# Interface changes in a minibinder against a Phytophthora DUF6818 protein

A phenylalanine on a loop between helices marks the binding site on the target, a DUF6818 domain-containing protein from Phytophthora. Leucines, other aromatic residues and several lysines make up much of the remaining site. The sequence shown may be one domain of the protein.

Target sequence: MARERGWSAPETLYMLGPVKQILPFGSNQWNAVQLQYNTGLPNGFSTRDAESIKRKFYALKNTRKPTGDPS

Starting binder, 88 residues with three helices: MSEEEKRDALQLRLAKEFAEEYKFTPEEKKEMEEKIEKGQKIVKKMNNAPSDEELLMYAIELADVHEEFDKFIDKVLAEKAAEKKKKQ

Modelled complex:
Amino acid sequence: MARERGWSAPETLYMLGPVKQILPFGSNQWNAVQLQYNTGLPNGFSTRDAESIKRKFYALKNTRKPTGDPS
Amino acid sequence: MSEEEKRDALQLRLAKEFAEEYKFTPEEKKEMEEKIEKGQKIVKKMNNAPSDEELLMYAIELADVHEEFDKFIDKVLAEKAAEKKKKQ
């Protein structure tokens, strides 16, 4: 059963910590992001794999476009 | 050396090793490093963001820069692969 849950705002903000700390370059560094994300996971947050984290990070652009109202 | 400076130096070192392995030209290597440095500047802004809204604003900017970096790398690697096939 495929259960890819959506990302809550707290989960999304937490994910930015490992991503900005590592600034992953290539799949090996996305695996390092996965390790850091899951090692420090707050209570109640689900584990995520590297592909899910990467997909969510790039999907952030879909919430606001750079050419729109940036506030 | 601060933690942020150590991270930045490591990222640039890994980028240089990658560029050497795939035989980037000097211009391709410079562009790669410039894109990495642009991301590093955005991370500094994220670390100083006073609110979650500003943090997310910079995160969107970082994701955009990082996607442009991936497109650049894909383009260079595709060109290197095409050059090899012409020499058959």

All structures and binding outcomes here are computed, not measured. Each design is made from the best one so far, called the parent, and compared with it. Changes are always in the binder.

## 1. A63->E and F69->W

In binder helix 3, A63 rests on target F57, and F69 on target F25. Here A63->E with F69->W keeps predicted binding steady. E63 adds contact with target Y58 and a salt bridge to K61, while W69 also reaches target L23. Binder H66 loses its side-chain hydrogen bond to target Y58, which may offset these additions. The parent is kept.

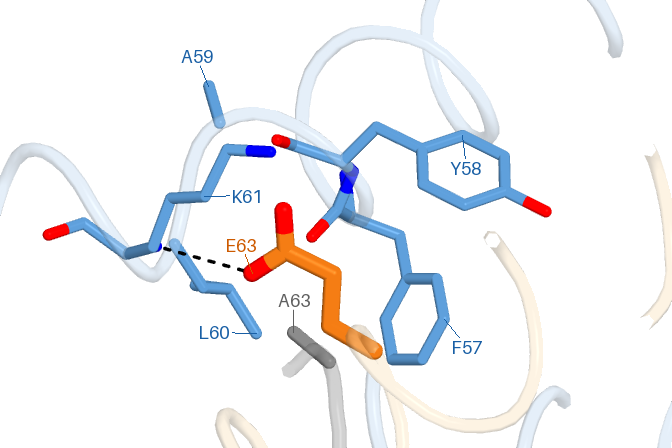
A63->E, with the old side chain gray, the new one orange and target residues, including F57, Y58 and K61, blue. The close-ups each come from a single predicted structure, whose polar contacts are dashed; some don't hold up in repeat predictions, and the text doesn't count them.

## 2. Q11->N and A63->L

Binder Q11, in helix 1, hydrogen-bonds to the target I22 backbone and touches L23, while binder A63 meets target F57. The predicted outcome of Q11->N with A63->L is a loss of affinity. N11 keeps the hydrogen bond but loses L23, and L63 spreads over target F57, Y58, L60 and K61. Either the shorter amide or a poorly fitting leucine could be responsible.

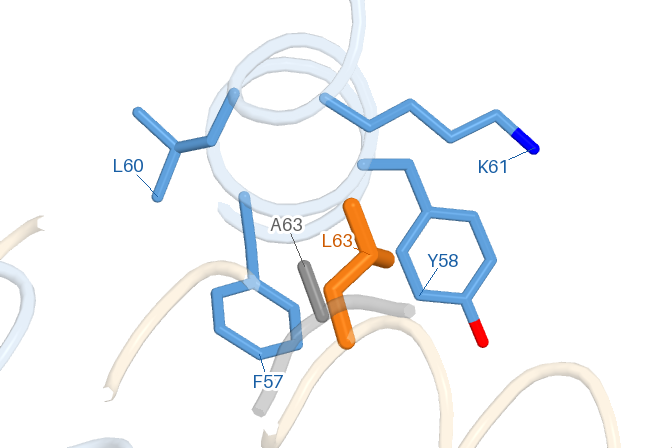
A63->L beside target F57, Y58, L60 and K61.

## 3. I36->L

Binder I36, in helix 2, has no stable contact with the target. After I36->L, the binder is predicted to bind tighter. L36 only grazes target L23, but elsewhere binder D70 gains a hydrogen bond to target W30, and binder M32 and H66 give up some contact. The benefit may be indirect, with the differently branched side chain letting the helices settle. This design becomes the parent.

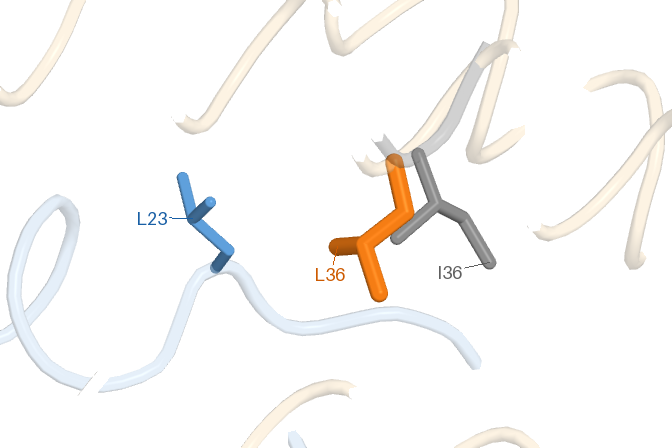
I36->L beside target L23.

## 4. D52->S

Binder D52, early in helix 3, lies against target L13. The computed effect of D52->S on binding is neutral. Serine hardly reaches L13, suggesting that the contact between aspartate and this nonpolar residue contributes little. The parent keeps D52.

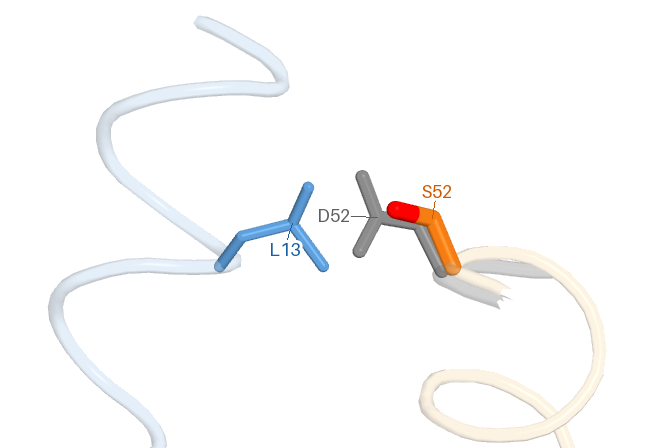
D52->S beside target L13.

## 5. L56->M and I73->V

Toward opposite ends of binder helix 3, L56 touches target L13 and I73 touches target F25. As far as predicted binding goes, L56->M with I73->V is neutral. M56 extends to target T12 and L60, whereas the smaller V73 nearly loses F25. The effects may cancel, or both may be small. Neither change is kept.

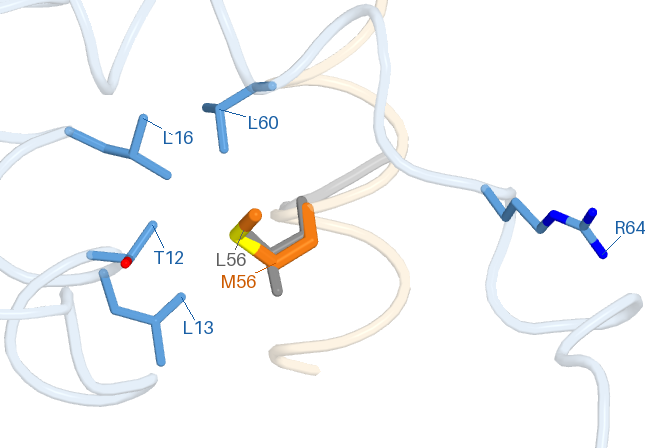
L56->M among target T12, L13, L16, L60 and R64.

## 6. L55->Y and H66->N

In binder helix 3, L55 only brushes target L13 and L16. Binder H66 sits among target L23, P24, F57 and Y58 and hydrogen-bonds to the P24 backbone. Modelled binding strength with L55->Y and H66->N seems higher than for the parent.

Y55 lies against L13 and L16 and hydrogen-bonds to target K20, so its ring and hydroxyl plausibly suit this mix of nonpolar and charged groups. N66 keeps the P24 bond and bonds to Y58 through both side chain and backbone. Either change could supply the gain, and both are carried forward.

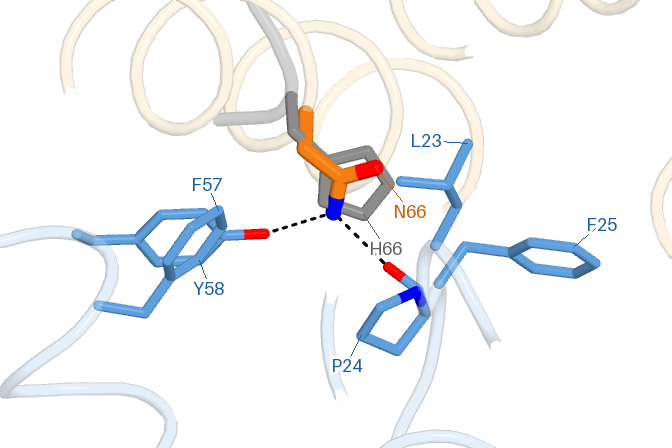
H66->N among target L23, P24, F25, F57 and Y58.

## 7. M46->L and E67->T

Binder M46, in helix 2, touches target L16. Binder E67, in helix 3, touches target Y58 and forms a salt bridge with K61. Here M46->L with E67->T lowers predicted binding sharply. L46 meets target K20 instead of L16, T67 touches K61 without pairing with its charge, and binder D70 loses hydrogen bonds to target G26 and W30. The missing salt bridge is a plausible cause, but the changes are not tested separately.

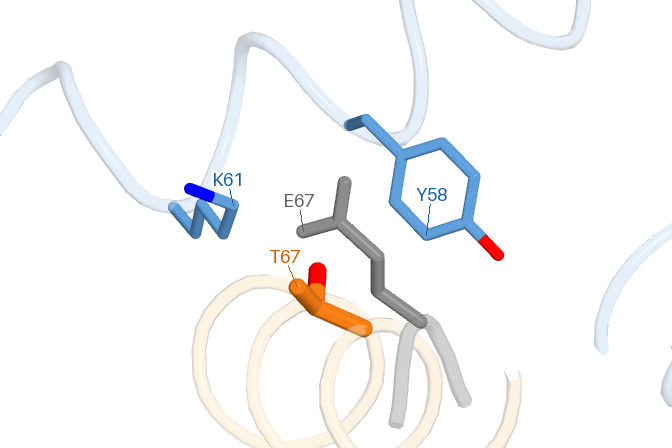
E67->T beside target Y58 and K61.

## 8. E67->D

The parent retains E67, with its contact to target Y58 and salt bridge to K61. For E67->D, the prediction is no change in affinity. Aspartate preserves both interactions, suggesting that charge matters more than length here. The parent stands.

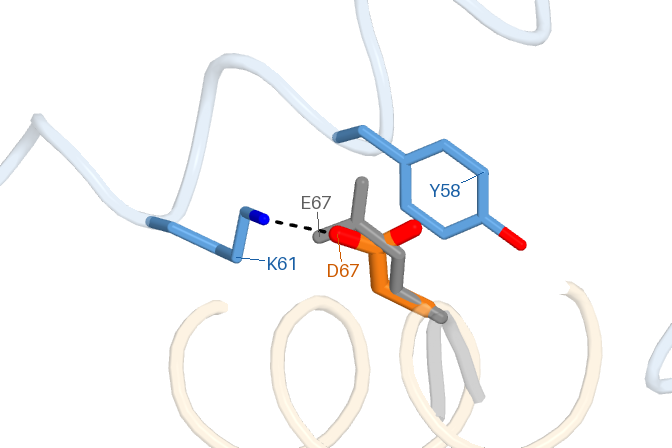
E67->D beside target Y58 and K61.

## 9. N66->M

Binder N66 hydrogen-bonds to target Y58 and the P24 backbone. After N66->M, the binder is expected to bind as before. Methionine gives up the side-chain hydrogen bonds but nestles among target V19, P24, F57 and Y58. Flexible nonpolar packing apparently compensates for the lost bonds. The parent keeps N66.

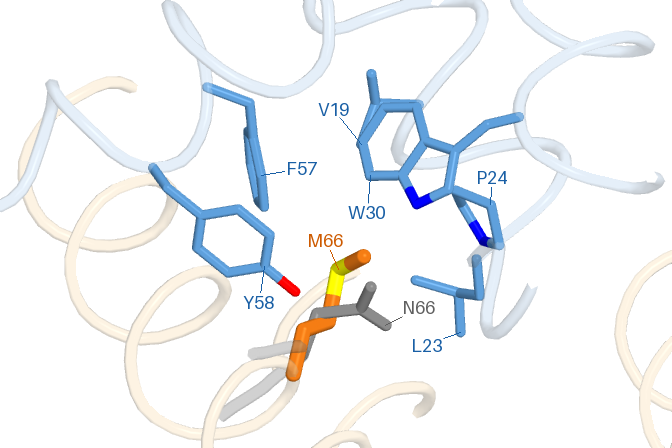
N66->M among target V19, L23, P24, W30, F57 and Y58.

## 10. N66->F

The small amide of binder N66 links the target loop at P24 to the target helix at Y58. The computed effect of N66->F on binding is detrimental. F66 touches target L23 and P24 but makes no side-chain hydrogen bonds, and binder D70 loses its bonds to target G26 and W30. A large rigid ring probably adapts to this space less well than methionine.

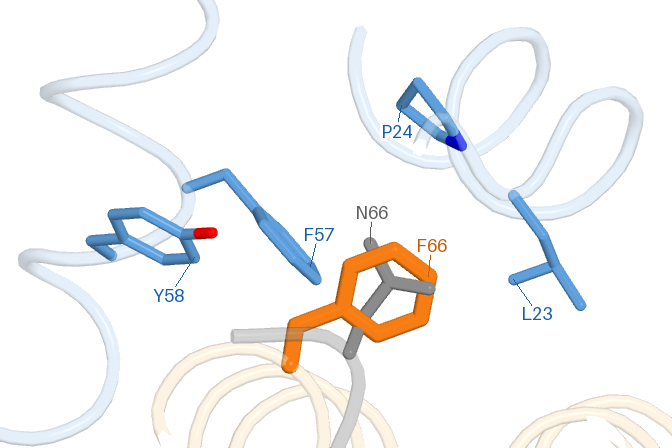
N66->F among target L23, P24, F57 and Y58.

## 11. Q11->H

In the parent, Q11 hydrogen-bonds to the backbone of target K20 and Q21 and lies against I22 and L23. For predicted binding, Q11->H is detrimental. Histidine keeps the packing but bonds to the Q21 and I22 backbone instead. Binder Y55 loses its hydrogen bond to target K20, and binder L36 leaves target L23, so the ring may unsettle the surrounding fit.

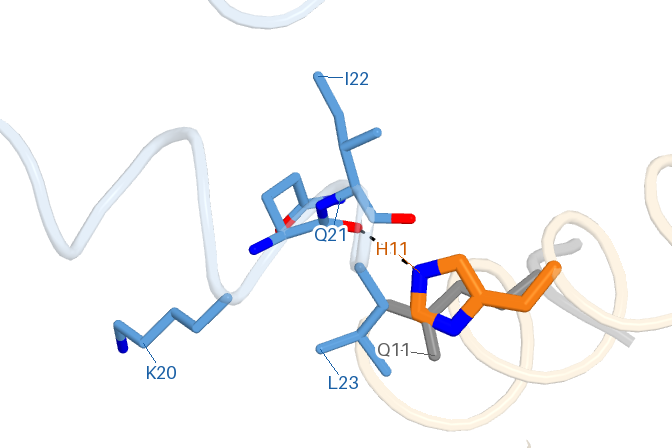
Q11->H beside target K20, Q21, I22 and L23.

## 12. D70->E

Binder D70, in helix 3, hydrogen-bonds to target W30, Y58 and the G26 backbone, and forms a salt bridge with K54. Modelled binding strength for D70->E seems higher than for the parent. Glutamate loses the G26 bond but keeps the others and adds packing against target F25 and W30. Its extra methylene probably supplies nonpolar contact while the carboxylate still reaches its partners. This design becomes the parent.

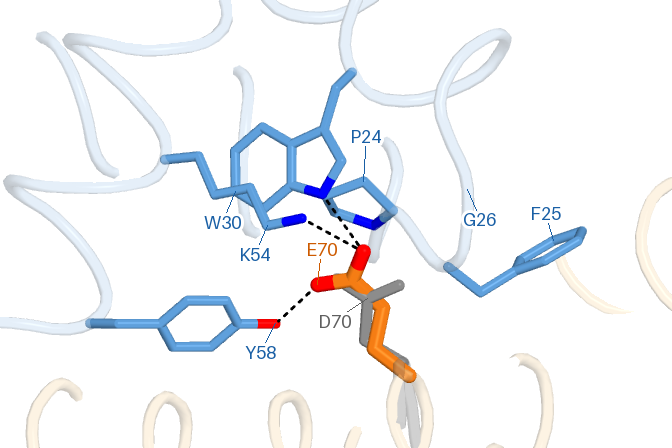
D70->E among target P24, F25, G26, W30, K54 and Y58.

## 13. N66->Y

In the new parent, N66 still bonds to target Y58 and the P24 backbone. Here N66->Y greatly lowers predicted binding. Tyrosine touches target L23, P24, F25 and Y58, yet does not replace the amide's hydrogen bonds. As with phenylalanine, a bulky ring seems to fit poorly, though the contacts do not explain why this loss is larger.

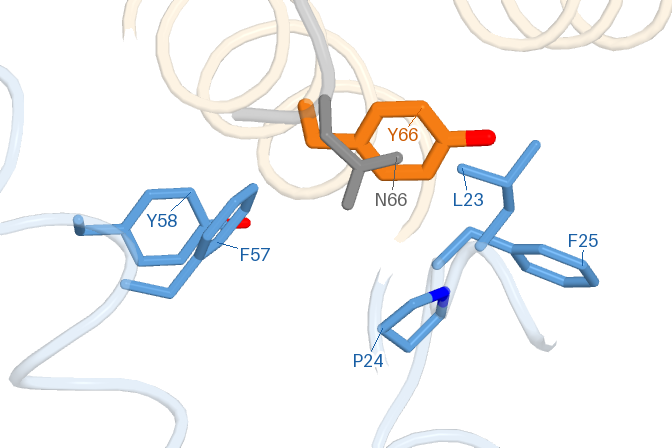
N66->Y among target L23, P24, F25, F57 and Y58.

## 14. A15->Y and F18->M

A15 and F18, in binder helix 1, both rest on target F25. The predicted outcome of A15->Y with F18->M is a large loss of affinity. Both new residues still touch F25, and Y15 hydrogen-bonds to the backbone of target I22 and L23. However, binder Q11 and L36 lose contacts along that same stretch. Tyrosine may crowd its neighbours, or the loss of the F18 ring may matter.

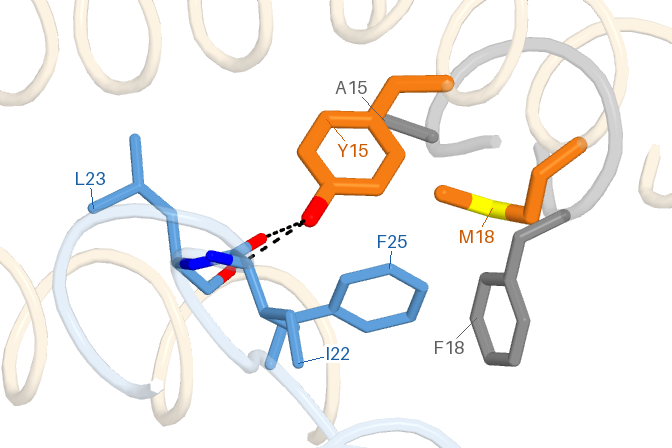
A15->Y and F18->M beside target I22, L23 and F25.

## 15. A59->L

Binder A59, in helix 3, sits against target L16. After A59->L, the binder is expected to bind more loosely. Leucine also reaches target L60, but binder M46 loses target L16, and binder Y55 and L56 lose target L13. The larger side chain may prop apart surfaces that alanine allows to meet.

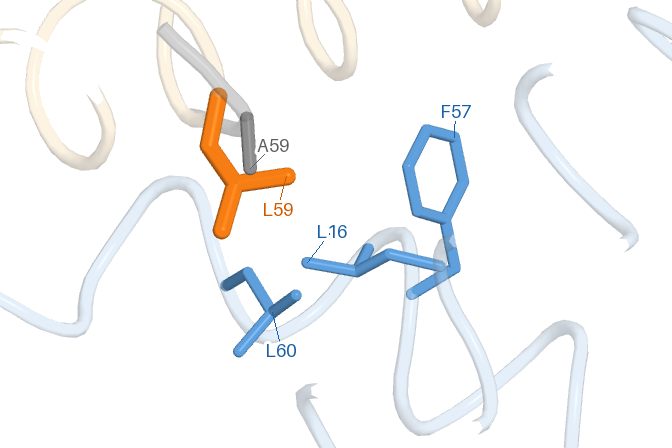
A59->L beside target L16, F57 and L60.

## 16. E70->L

Binder E70 touches target F25, hydrogen-bonds to W30 and Y58, and pairs with K54. As far as predicted binding goes, E70->L is detrimental. Leucine still contacts F25 and Y58 but loses the polar interactions, and binder D64 loses its salt bridge to target R64. Nonpolar contact alone appears insufficient at this position.

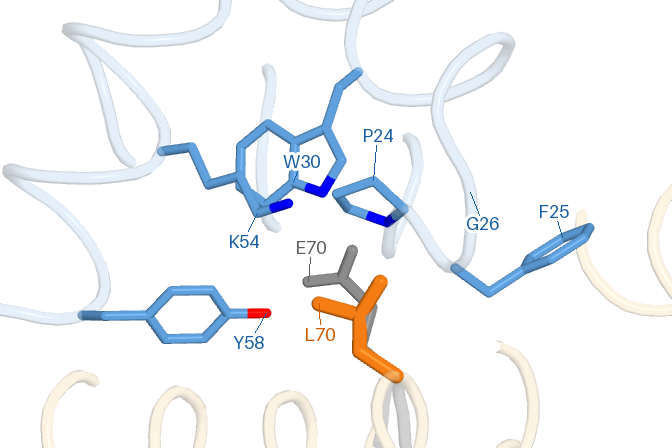
E70->L among target P24, F25, G26, W30, K54 and Y58.

## 17. E67->D and I73->L

Binder E67 meets target Y58 and K61, and binder I73 meets target F25. Modelled binding strength with E67->D and I73->L seems level with the parent. Both conservative replacements keep their partners. Binder E70 exchanges its salt bridge with target K54 for contact with P24 and a hydrogen bond to the G26 backbone, apparently an even trade. Neither change is kept.

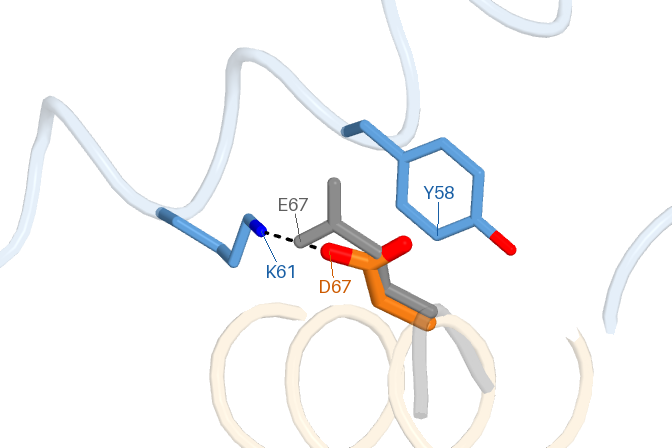
E67->D next to target Y58 and K61.

## 18. N66->H and F69->Y

Binder N66 bonds to target P24 and Y58, while binder F69 lies on target F25. Here N66->H with F69->Y keeps predicted binding steady. H66 retains the P24 backbone bond and trades the Y58 bonds for packing against target L23, P24 and F57. Y69 stays on F25. Tolerance of histidine hints that binder Y55 drives the gain in design 6, although other differences leave this uncertain. The parent is kept.

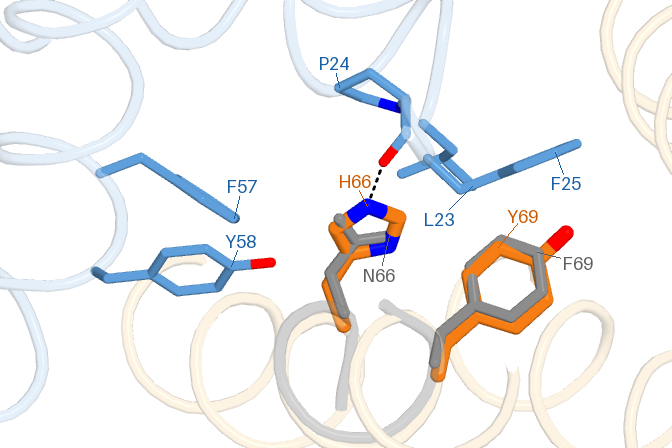
N66->H and F69->Y among target L23, P24, F25, F57 and Y58.

## The final design

Design 12 is the best overall. It carries I36->L, L55->Y, H66->N and D70->E, and is predicted to bind far better than the starting binder, with a confidently modelled interface.

Final sequence: MSEEEKRDALQLRLAKEFAEEYKFTPEEKKEMEEKLEKGQKIVKKMNNAPSDEEYLMYAIELADVNEEFEKFIDKVLAEKAAEKKKKQ

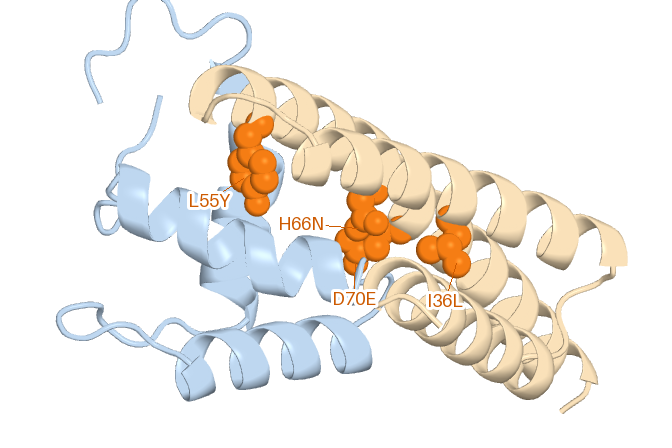
The final complex, with the target pale blue, the binder pale orange and side chains that differ from the start as orange spheres.

## What the predictions favor

Around target L23 and F25, the predictions favor a nonpolar surface, supplied by binder A15, F18, L36, V43, L62, F69 and I73. Designs with another aromatic at 69 or a similar aliphatic at 73 hold level. Glutamine is the preferred residue tried at 11, where it bonds to the target backbone.

Against target L13 and L16, the favored arrangement has tyrosine at binder position 55, also reaching target K20, and a small alanine at 59. Toward target W30, K54, Y58 and K61, the predictions favor acids: glutamate at binder position 70, combining packing with hydrogen bonds, and either glutamate or aspartate at 67. Position 66 accepts asparagine, flexible methionine and apparently histidine.

The single changes to avoid are phenylalanine or tyrosine at 66, leucine at 59 or 70, and histidine at 11. Q11->N with A63->L is also disfavored, and M46->L with E67->T and A15->Y with F18->M strongly so. A larger side chain that touches more of this target often lowers predicted binding when it displaces existing hydrogen bonds or packing.